The nanobody covers a surface of its target, a TIGR02453 family protein, that is made mostly of loops, with a few strand and helix residues among them. Aromatic side chains lie there alongside acidic and basic ones. All structures and binding outcomes described here come from a structure prediction model, not from measurement.

Target sequence: MLEPQTLTFLKQLKKNNNKPWFDAHRAQYEAARIDFQNFIQLVIDRLQQSDPSITGTIARNCMFRINRDIRFSNDKTPYKTNFGASIKTGGRKSGLAGYYFHLEPGSSFVGGGLWMPEAPALKAVRQEIDYNWDEFQAIIKAKTFQKNFGDVYSADEIRLSTVPKGYEKDNPAIEYLKLKSFIAETSITDEELFTASLHKKTVAAFEALQPLLQFINRAITD

Starting nanobody: DVQLVESGGGLVQPGGSLRLSCAASGFISDNVEQGWFRQAPGKEREFIGAIEGEGGKTFYAVSEKGRFTISRDNSKNTLYLQMNSLRPEDTAVYYCAAIRLGYGDQESNLYWGQGTLVTVSS

The two are predicted to dock like this:
């Protein structure tokens, strides 16, 4: 479970998103960051038993800076109002599909997958879905996947309006081939963040995701 | 990998117009935000404006005075900068840039072209 002070800090940061306030509350930031980091390490230590590809992963290396990238943004507020951890083979920048935990007041979730891949990786994943459609369906239709996620996330901002080049409208996989990202996630309520079972719920969701991650990563690395 | 190649720079007289192009490869244009920067001799690189990856909305630096227009042709994967009413102060190397948006808290990746020189003089 997470300490209540961790979520309280993020709520306060959202209300006071400026450098003078942040500098005055740096001790609370460090406590919140360490609390989240310890939770993520607990998850990794459990998860690596079922996923050897992340063996030896250190939670500190899975986390991101609190500073926002504002270089292309009209909104110049300097800090994120969330913590995040990306757990995957080769580290945060590997370009592979991975697990993700998002801690944000009112908007926390767990899940992962492959977000906005470069064109070669996207082509590879589409080819894998097309060639191995029965396997992909079995992954999505599995009871544990359905229970945690329902389906791969689909929304207008991550799907093509037209059929991708090289495929036909009547391809049985067409609705997945149109996707530009392959993500599954499930929400976590603020109350659930403080339960003793949070790490078990998290690991169970990640284990339900493993077949999809393995399918995607096989396509990228093969 | 992402590659960005600018073209269309050159010598132009004050009051003239010029259109810069940025050909992009290695990404799906809807997955990135793209923009223009410039660097005058002896000065820091300056943001001009950008276009969002989704929806195609543009936004410009606060200091931008409405003489420059950004557009994109997704079928050619090409970003444009239309510059009108050029002044000698606009003399700079113009850079195309792209930023790949991260998932959740993941880092964004920033890519730069090699630049194209625009000289405004009589």
């Amino acid at each position: 479970m997470l300490e209540p002070q961790t979520l309280t800090f993020l709520k306060q940061l959202k209300k006071n998103n400026n450098k003078p306030w942040f500098d005055a509350h740096r001790a609370q930031y460090e406590a919140a960051r360490i609390d989240f980091q310890n939770f993520i390490q607990l998850v990794i230590d459990r998860l690596q038993q079922s996923d050897p590809s992340i063996t030896g992963t250190i939670a500190r290396n899975c986390m991101f800076r609190i500073n926002r990238d504002i270089r292309f943004s009209n909104d110049k507020t300097p800090y994120k109002t969330n913590f995040g951890a990306s757990i995957k083979t080769g580290g945060r920048k590997s370009g592979l599909a991975g697990y993700y935990f998002h801690l944000e007041p009112g908007s926390s979730f767990v899940g992962g997958g492959l977000w906005m891949p470069e064109a070669p990786a996207l082509k590879a994943v589409r080819q894998e879905i097309d060639y191995n459609w029965d396997e992909f369906q079995a992954i999505i239709k599995a009871k544990t996947f359905q229970k945690n996620f329902g389906d791969v996330y689909s929304a207008d901002e991550i799907r093509l309006s037209t059929v991708p080049k090289g495929y036909e409208k009547d391809n049985p996989a067409i609705e997945y081939l149109k996707l530009k990202s392959f993500i599954a996630e499930t929400s976590i309520t603020d109350e659930e963040l403080f339960t003793a079972s949070l790490h078990k719920k998290t690991v169970a969701a990640f284990e339900a995701l493993q077949p999809l991650l393995q399918f995607i990563n096989r396509a990228i690395t093969d | 990998d992402v590659q960005l190649v600018e073209s269309g720079g050159g010598l132009v007289q004050p009051g003239g117009s010029l259109r810069l192009s940025c050909a992009a490869s290695g990404f799906i244009s809807d997955n990135v935000e793209q923009g223009w920067f410039r660097q005058a001799p002896g000065k820091e690189r300056e943001f001009i404006g950008a276009i969002e990856g989704e929806g195609g909305k543009t936004f410009y630096a606060v200091s931008e005075k409405g003489r420059f227009t950004i557009s994109r042709d997704n079928s050619k994967n090409t970003l444009y900068l239309q510059m009108n009413s050029l002044r000698p102060e606009d003399t700079a190397v113009y850079y195309c840039a792209a930023i790949r948006l991260g998932y959740g808290d993941q880092e964004s990746n920033l890519y730069w072209g090699q630049g194209t020189l625009v000289t405004v003089s009589s």

Each mutant is compared with the parent, the best design so far. Substitutions are always in the binder, and target residues are marked as such.

Mutant 1 carries Y103→F and G104→H in CDR3. Y103 lies against target Y100, F109, W115 and I183 and hydrogen-bonds to target E185, while G104 grazes target Y100 and H102. The pair is predicted to diminish binding. No reliable pose emerges, so the missing hydroxyl and the bulk of histidine are only possible causes.

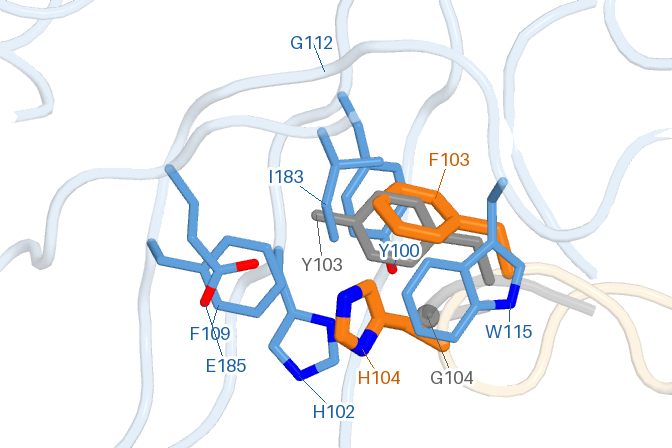
Y103→F and G104→H near target Y100, H102, W115 and E185, with old side chains gray, new ones orange and target residues blue. The close-ups each come from a single predicted structure, whose polar contacts are dashed; the text counts only contacts that most of the models share.

Mutant 2 combines I99→K and Y103→L in CDR3. I99 rests on target F72, and Y103 occupies the largely aromatic pocket around target W115. The mutant scores below the parent. Its placement is uncertain, but lysine may suit the F72 ring poorly, and leucine offers the pocket neither a ring nor a hydroxyl.

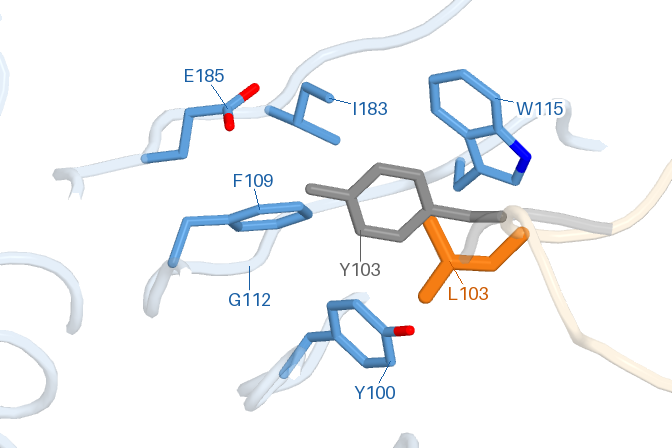
Y103→L among target Y100, F109, W115, I183 and E185.

Mutant 3 pairs F59→Y in CDR2 with G104→P. F59 contacts target F72 and N74, and G104 sits at the edge of target Y100 and H102. The predicted effect is negative. There is no dependable pose to inspect, though proline could restrict a backbone that needs glycine's flexibility.

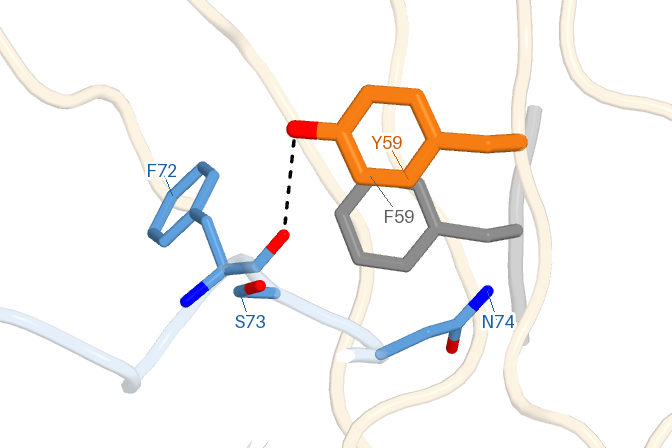
F59→Y beside target F72, S73 and N74.

Mutant 4 alters CDR3 with G102→W, Y103→L, G104→S and Y111→H. The glycines flanking the pocket tyrosine touch the target only lightly, and Y111 hydrogen-bonds to target E118. This design is predicted to bind more weakly. It cannot be placed with confidence. Losing Y103 is a plausible cause, shared with mutants 1 and 2, but is not isolated.

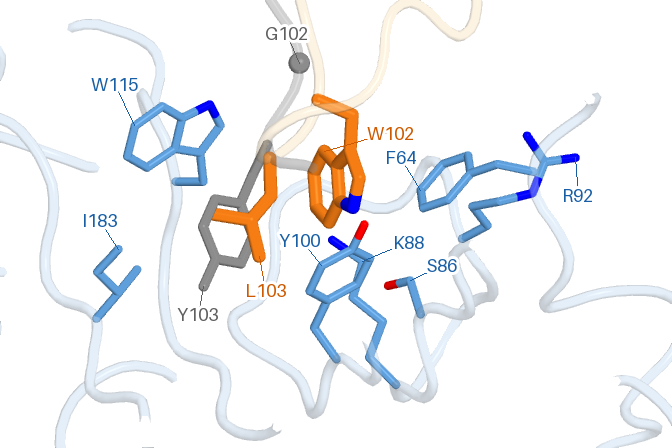
Y103→L and G102→W with target F64, R92, Y100, W115 and I183.

Mutant 5 introduces N31→T in CDR1 and E54→L in CDR2. N31 leans on target M116, and E54 has no stable partner. The substitutions are predicted to boost binding, and both pass into the new parent.

In a shifted pose, T31 contacts target M116, P117 and K180 and hydrogen-bonds to the P117 backbone. Binder S29 reaches target A119 and binder D30 forms a salt bridge with target R126, while binder F37 and A50 leave target F72. Threonine's hydroxyl and methyl may suit this partly polar patch, although removing the charge at binder position 54 could also matter.

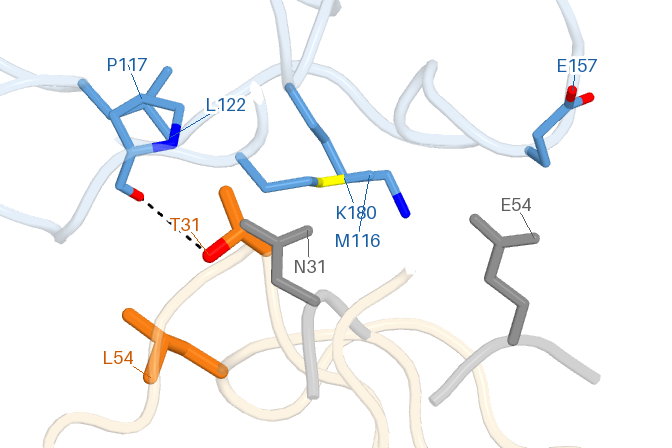
N31→T and E54→L with target M116, P117, E157 and K180.

Mutant 6 makes I99→E, G102→S and L110→I in CDR3. In this parent I99 has no lasting contact, G102 brushes target W115, and L110 brushes target F72. The mutant is predicted to bind worse. E99 and I110 both settle on target F72, but the binder moves and CDR1 loses its hold on target A119, R126 and L160. That loss may outweigh the gain.

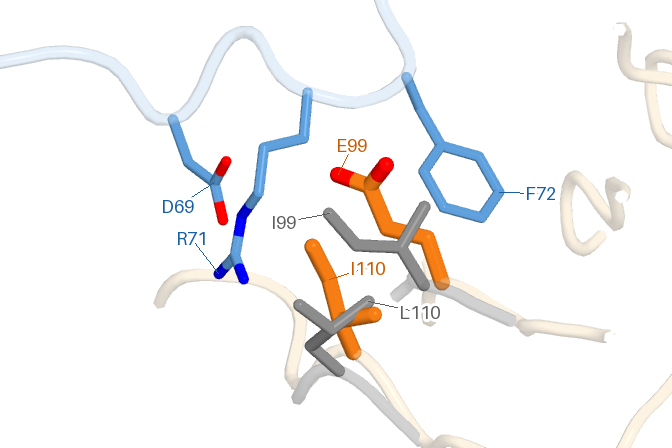
L110→I and I99→E near target D69, R71 and F72, with the parent overlaid on the new pose.

Mutant 7 combines I99→E and L110→I with L101→K. The first two positions contribute little contact in the parent, whereas L101 lies against target M116 and E157 and makes a backbone hydrogen bond to target W115. This mutant scores above the parent and replaces it, with all three substitutions kept.

E99 and I110 again meet target F72, although E99 sits near the like charge of target D69. K101 keeps only the backbone bond, and binder F27 moves onto target M116 and E157 as the pose shifts. Comparison with mutant 6 suggests that the difference lies in gaining K101, retaining G102, or both.

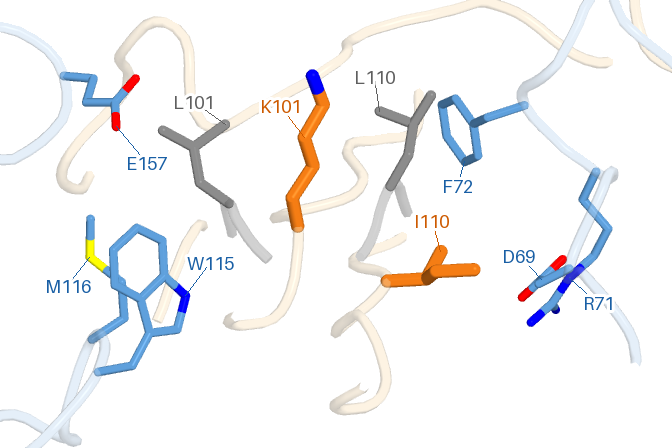
L101→K and L110→I with target R71, F72, W115, M116 and E157.

Mutant 8 carries S29→D and D30→Y in CDR1, with R100→Y and Y103→F in CDR3. S29 hydrogen-bonds to the backbone of target E157, which D30 grazes; R100 rests on target M116, and Y103 fills its pocket. The predicted effect is strongly negative.

F103 keeps the ring contacts but loses the hydrogen bond to target E185. Neither new tyrosine finds a steady partner, and binder F27 loses contacts. A new salt bridge from D29 to target K180 apparently cannot compensate.

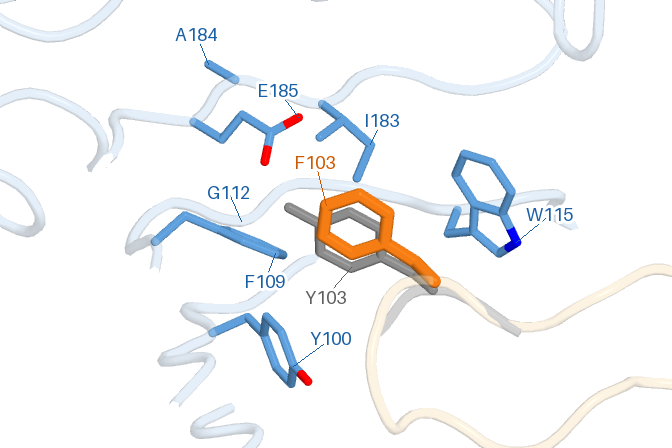
Y103→F among target Y100, F109, W115, I183 and E185.

Mutant 9 has A97→V, G104→N and Q106→Y, all in CDR3. A97 contacts target F72, G104 skims target Y100 and H102, and Q106 lies on target F64 while hydrogen-bonding to target S86. It is predicted to bind far more weakly. No trustworthy pose results, but each substitution adds bulk, so crowding is possible.

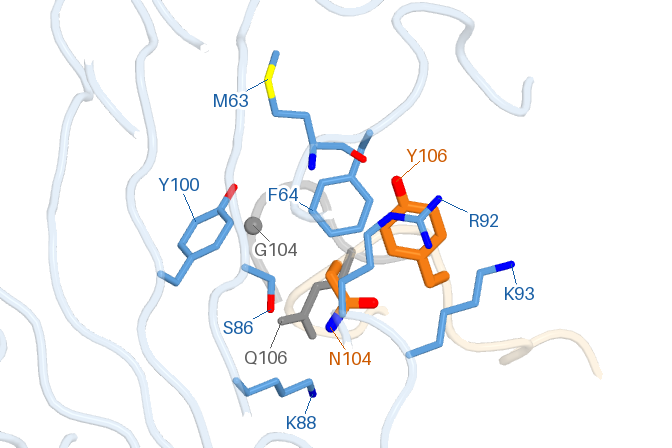
Q106→Y and G104→N near target F64, S86 and Y100, with the mutant overlaid on the parent's pose.

Mutant 10 brings together T31→N, Q34→Y, F59→H and G102→V. T31 contacts target W115, M116 and E157, and F59 covers target F72, S73 and N74. Q34 and G102 just reach target F72 and W115, respectively. The set is predicted to diminish binding.

N31 and H59 hydrogen-bond to the target backbone at M116 and F72 but make less packing contact, while Y34 and V102 remain marginal. The new polar bonds may not repay the packing lost here and at binder F27.

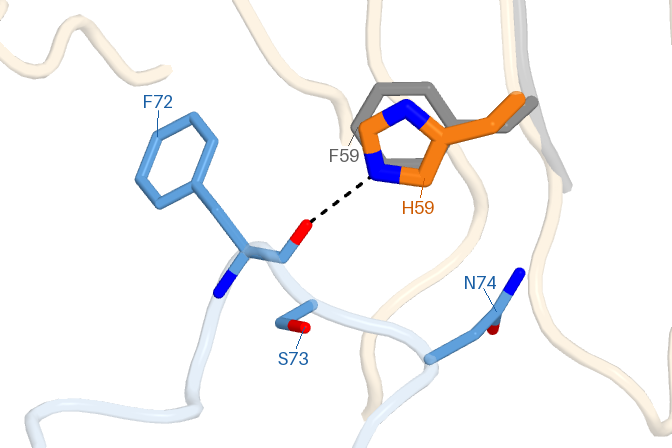
F59→H beside target F72, S73 and N74, with the parent overlaid on the new pose.

Mutant 11 contains A50→W, E99→W, Q106→S and E107→Q. E99 contacts target F72, which A50 grazes; Q106 engages target F64 and S86, and E107 is just within reach of target K93. It scores far below the parent. The pose is unresolved, though two tryptophans might overfill the space around target F72.

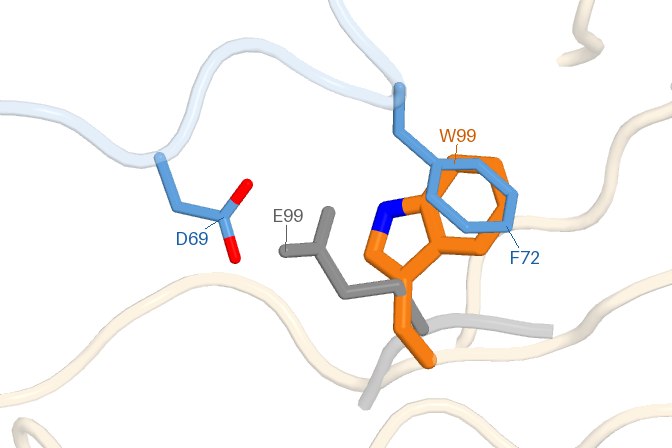
E99→W near target D69 and F72, with the mutant overlaid on the parent's pose.

Mutant 12 pairs Q34→M with D105→G. Q34 hardly meets target F72. D105, in CDR3, lies against target F64, forms a salt bridge with target K80 and hydrogen-bonds to target N82, G84 and Y100. The mutant is predicted to bind worse.

M34 stays peripheral, and G105 makes only backbone hydrogen bonds, to target K80 and Y100. Loss of the aspartate's polar network is the likely cost, even though binder E107 takes over the salt bridge.

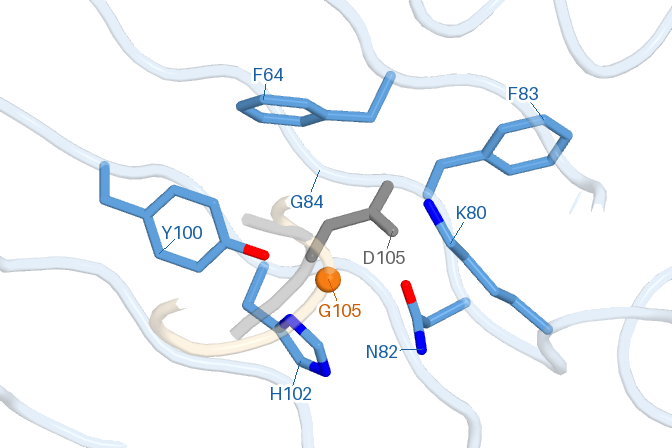
D105→G with target F64, K80, N82, G84 and Y100.

Mutant 13 introduces S29→Y, Q34→Y, F59→H and G102→F. S29 holds target E157, F59 spans target F72 to N74, and Q34 and G102 make glancing contacts. The predicted effect is negative.

The pose shifts, with F102 reaching target F64 and H59 again bonding to the target F72 backbone. Y34 adds little and Y29 has no steady contact. As in mutant 10, reduced packing at binder positions 27 and 59 may contribute.

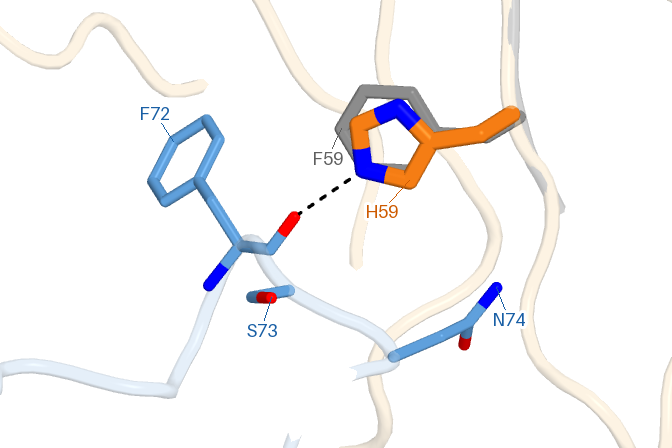
F59→H with target F72, S73 and N74, the parent being superimposed on the new pose.

Mutant 14 makes F27→K and G104→F. In CDR1, F27 nestles against target M116, E157 through L160, and K180, while G104 lightly touches target Y100 and H102. The pair is predicted to diminish binding sharply.

K27 only skims target A119 and L122. F104 gains contact with target Y100, H102 and F109, but its neighbour D105 loses the backbone bond to target Y100. Both a detached CDR1 and a disturbed CDR3 backbone could be responsible.

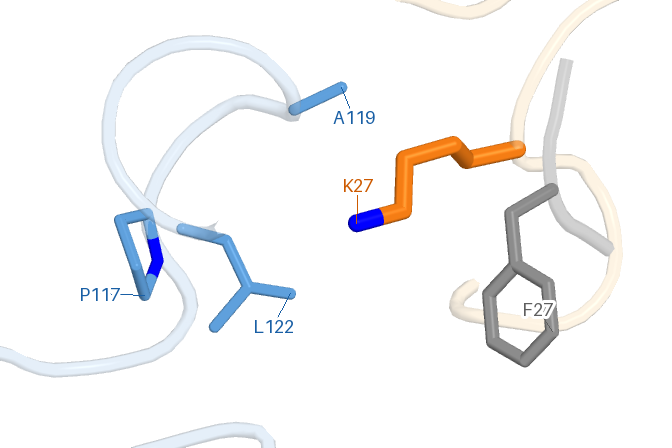
F27→K near target P117, A119 and L122, with the parent overlaid on the new pose.

Mutant 15 carries I28→V and E33→T in CDR1, with G102→S and N109→T in CDR3. I28 and N109 lack steady contacts, E33 grazes target F72, and G102 grazes target W115. It is predicted to bind more tightly, and all four substitutions enter the parent.

V28 now rests on target A119 and T33 on target F72, while S102 and T109 add no contact. The pose shifts: binder D30 pairs with target K180, binder L54 meets target E157 as F27 leaves it, and binder D1 moves away from the like charge of target E118. A small neutral residue may suit the F72 ring better than glutamate at position 33, but no substitution is tested alone.

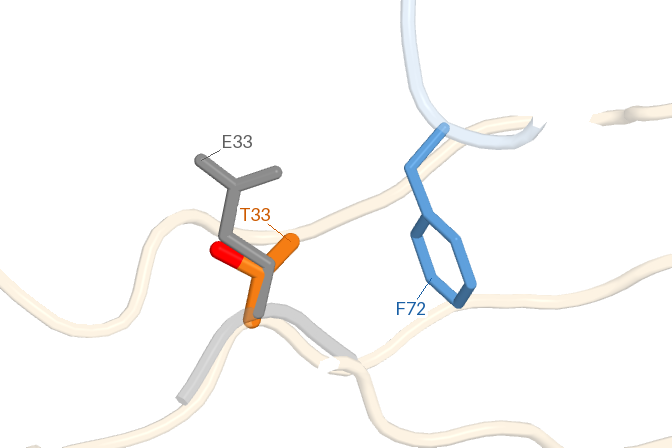
E33→T beside target F72, with the parent overlaid on the new pose.

Mutant 16 combines R100→W and Q106→Y. R100 contacts target E118 and hydrogen-bonds to the target M116 backbone. Q106 now occupies the site earlier held by binder D105, hydrogen-bonding to target K80, N82 and Y100. The mutant scores below the parent.

W100 keeps the bond to target M116 but leaves E118. Y106 lies against target F64, F83 and G84, with only its backbone bond to target K80 remaining. A ring probably cannot replace the amide in this polar site.

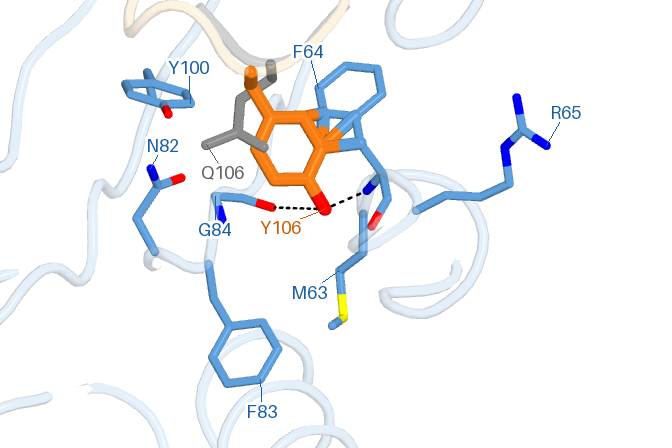
Q106→Y with target F64, N82, F83, G84 and Y100.

Mutant 17 has E99→F, Q106→L and I110→S. E99 contacts target F72 close to target D69, Q106 holds the polar site, and I110 lies on target R71 and F72. It is predicted to bind much worse.

F99 and S110 have no stable contacts, and L106 touches target F64, Y100 and W115 without hydrogen bonds. Binder T33 and F47 also leave target F72 as the pose moves. Disrupting both patches together may explain the size of the drop.

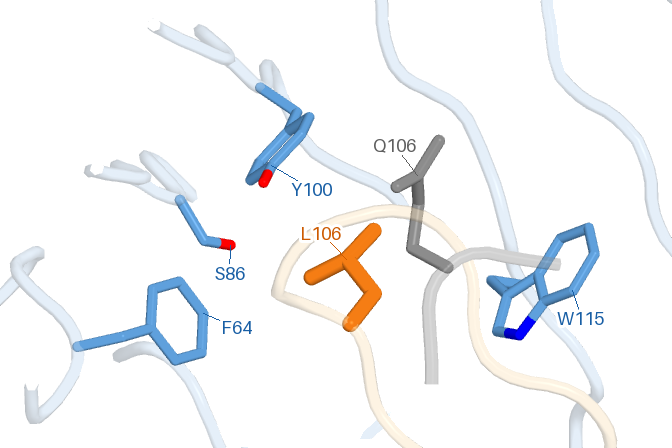
Q106→L near target F64, S86, Y100 and W115, with the parent overlaid on the new pose.

The best design overall is mutant 15, which is predicted to bind far more tightly than the starting nanobody. It accumulates I28→V, N31→T, E33→T, E54→L, I99→E, L101→K, G102→S, N109→T and L110→I.

Final sequence: DVQLVESGGGLVQPGGSLRLSCAASGFVSDTVTQGWFRQAPGKEREFIGAIEGLGGKTFYAVSEKGRFTISRDNSKNTLYLQMNSLRPEDTAVYYCAAERKSYGDQESTIYWGQGTLVTVSS

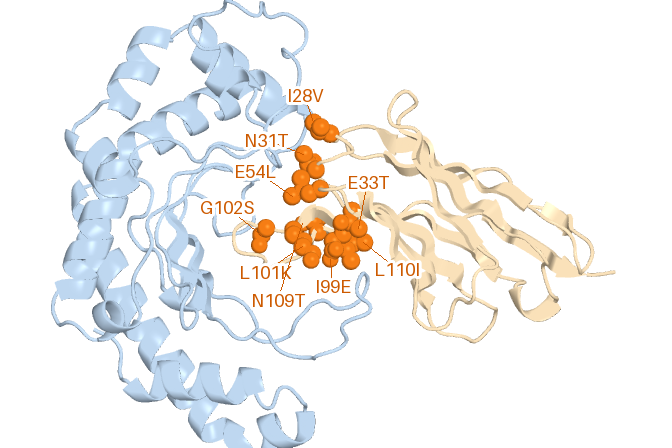
The whole final complex, with the target pale blue, the binder pale orange and side chains that differ from the start as orange spheres.

Against this target, the predictions favor a CDR3 that serves two neighbouring sites. Tyrosine at binder position 103 supplies a ring for target Y100, F109, W115 and I183 and a hydroxyl for target E185. The polar site at target K80 and N82 takes a carboxylate or amide, from binder D105 or Q106 depending on the pose.

They also favor surrounding target F72 with small to medium side chains (binder T33, A97, E99 and I110), backed by framework F37 and F47. Glutamate at 99 is tolerated despite nearby target D69. In CDR1, compact V28 and T31 fit against target A119 and M116, and acidic D30 pairs with target K180, while R100 and Y111 in CDR3 engage target E118.

The predictions disfavor designs that replace binder Y103, G104 or F59, remove the hydrogen-bonding groups of D105 or Q106, or put large aromatics at 99 or 102. Since every mutant carries several substitutions, these preferences are inferences from combinations.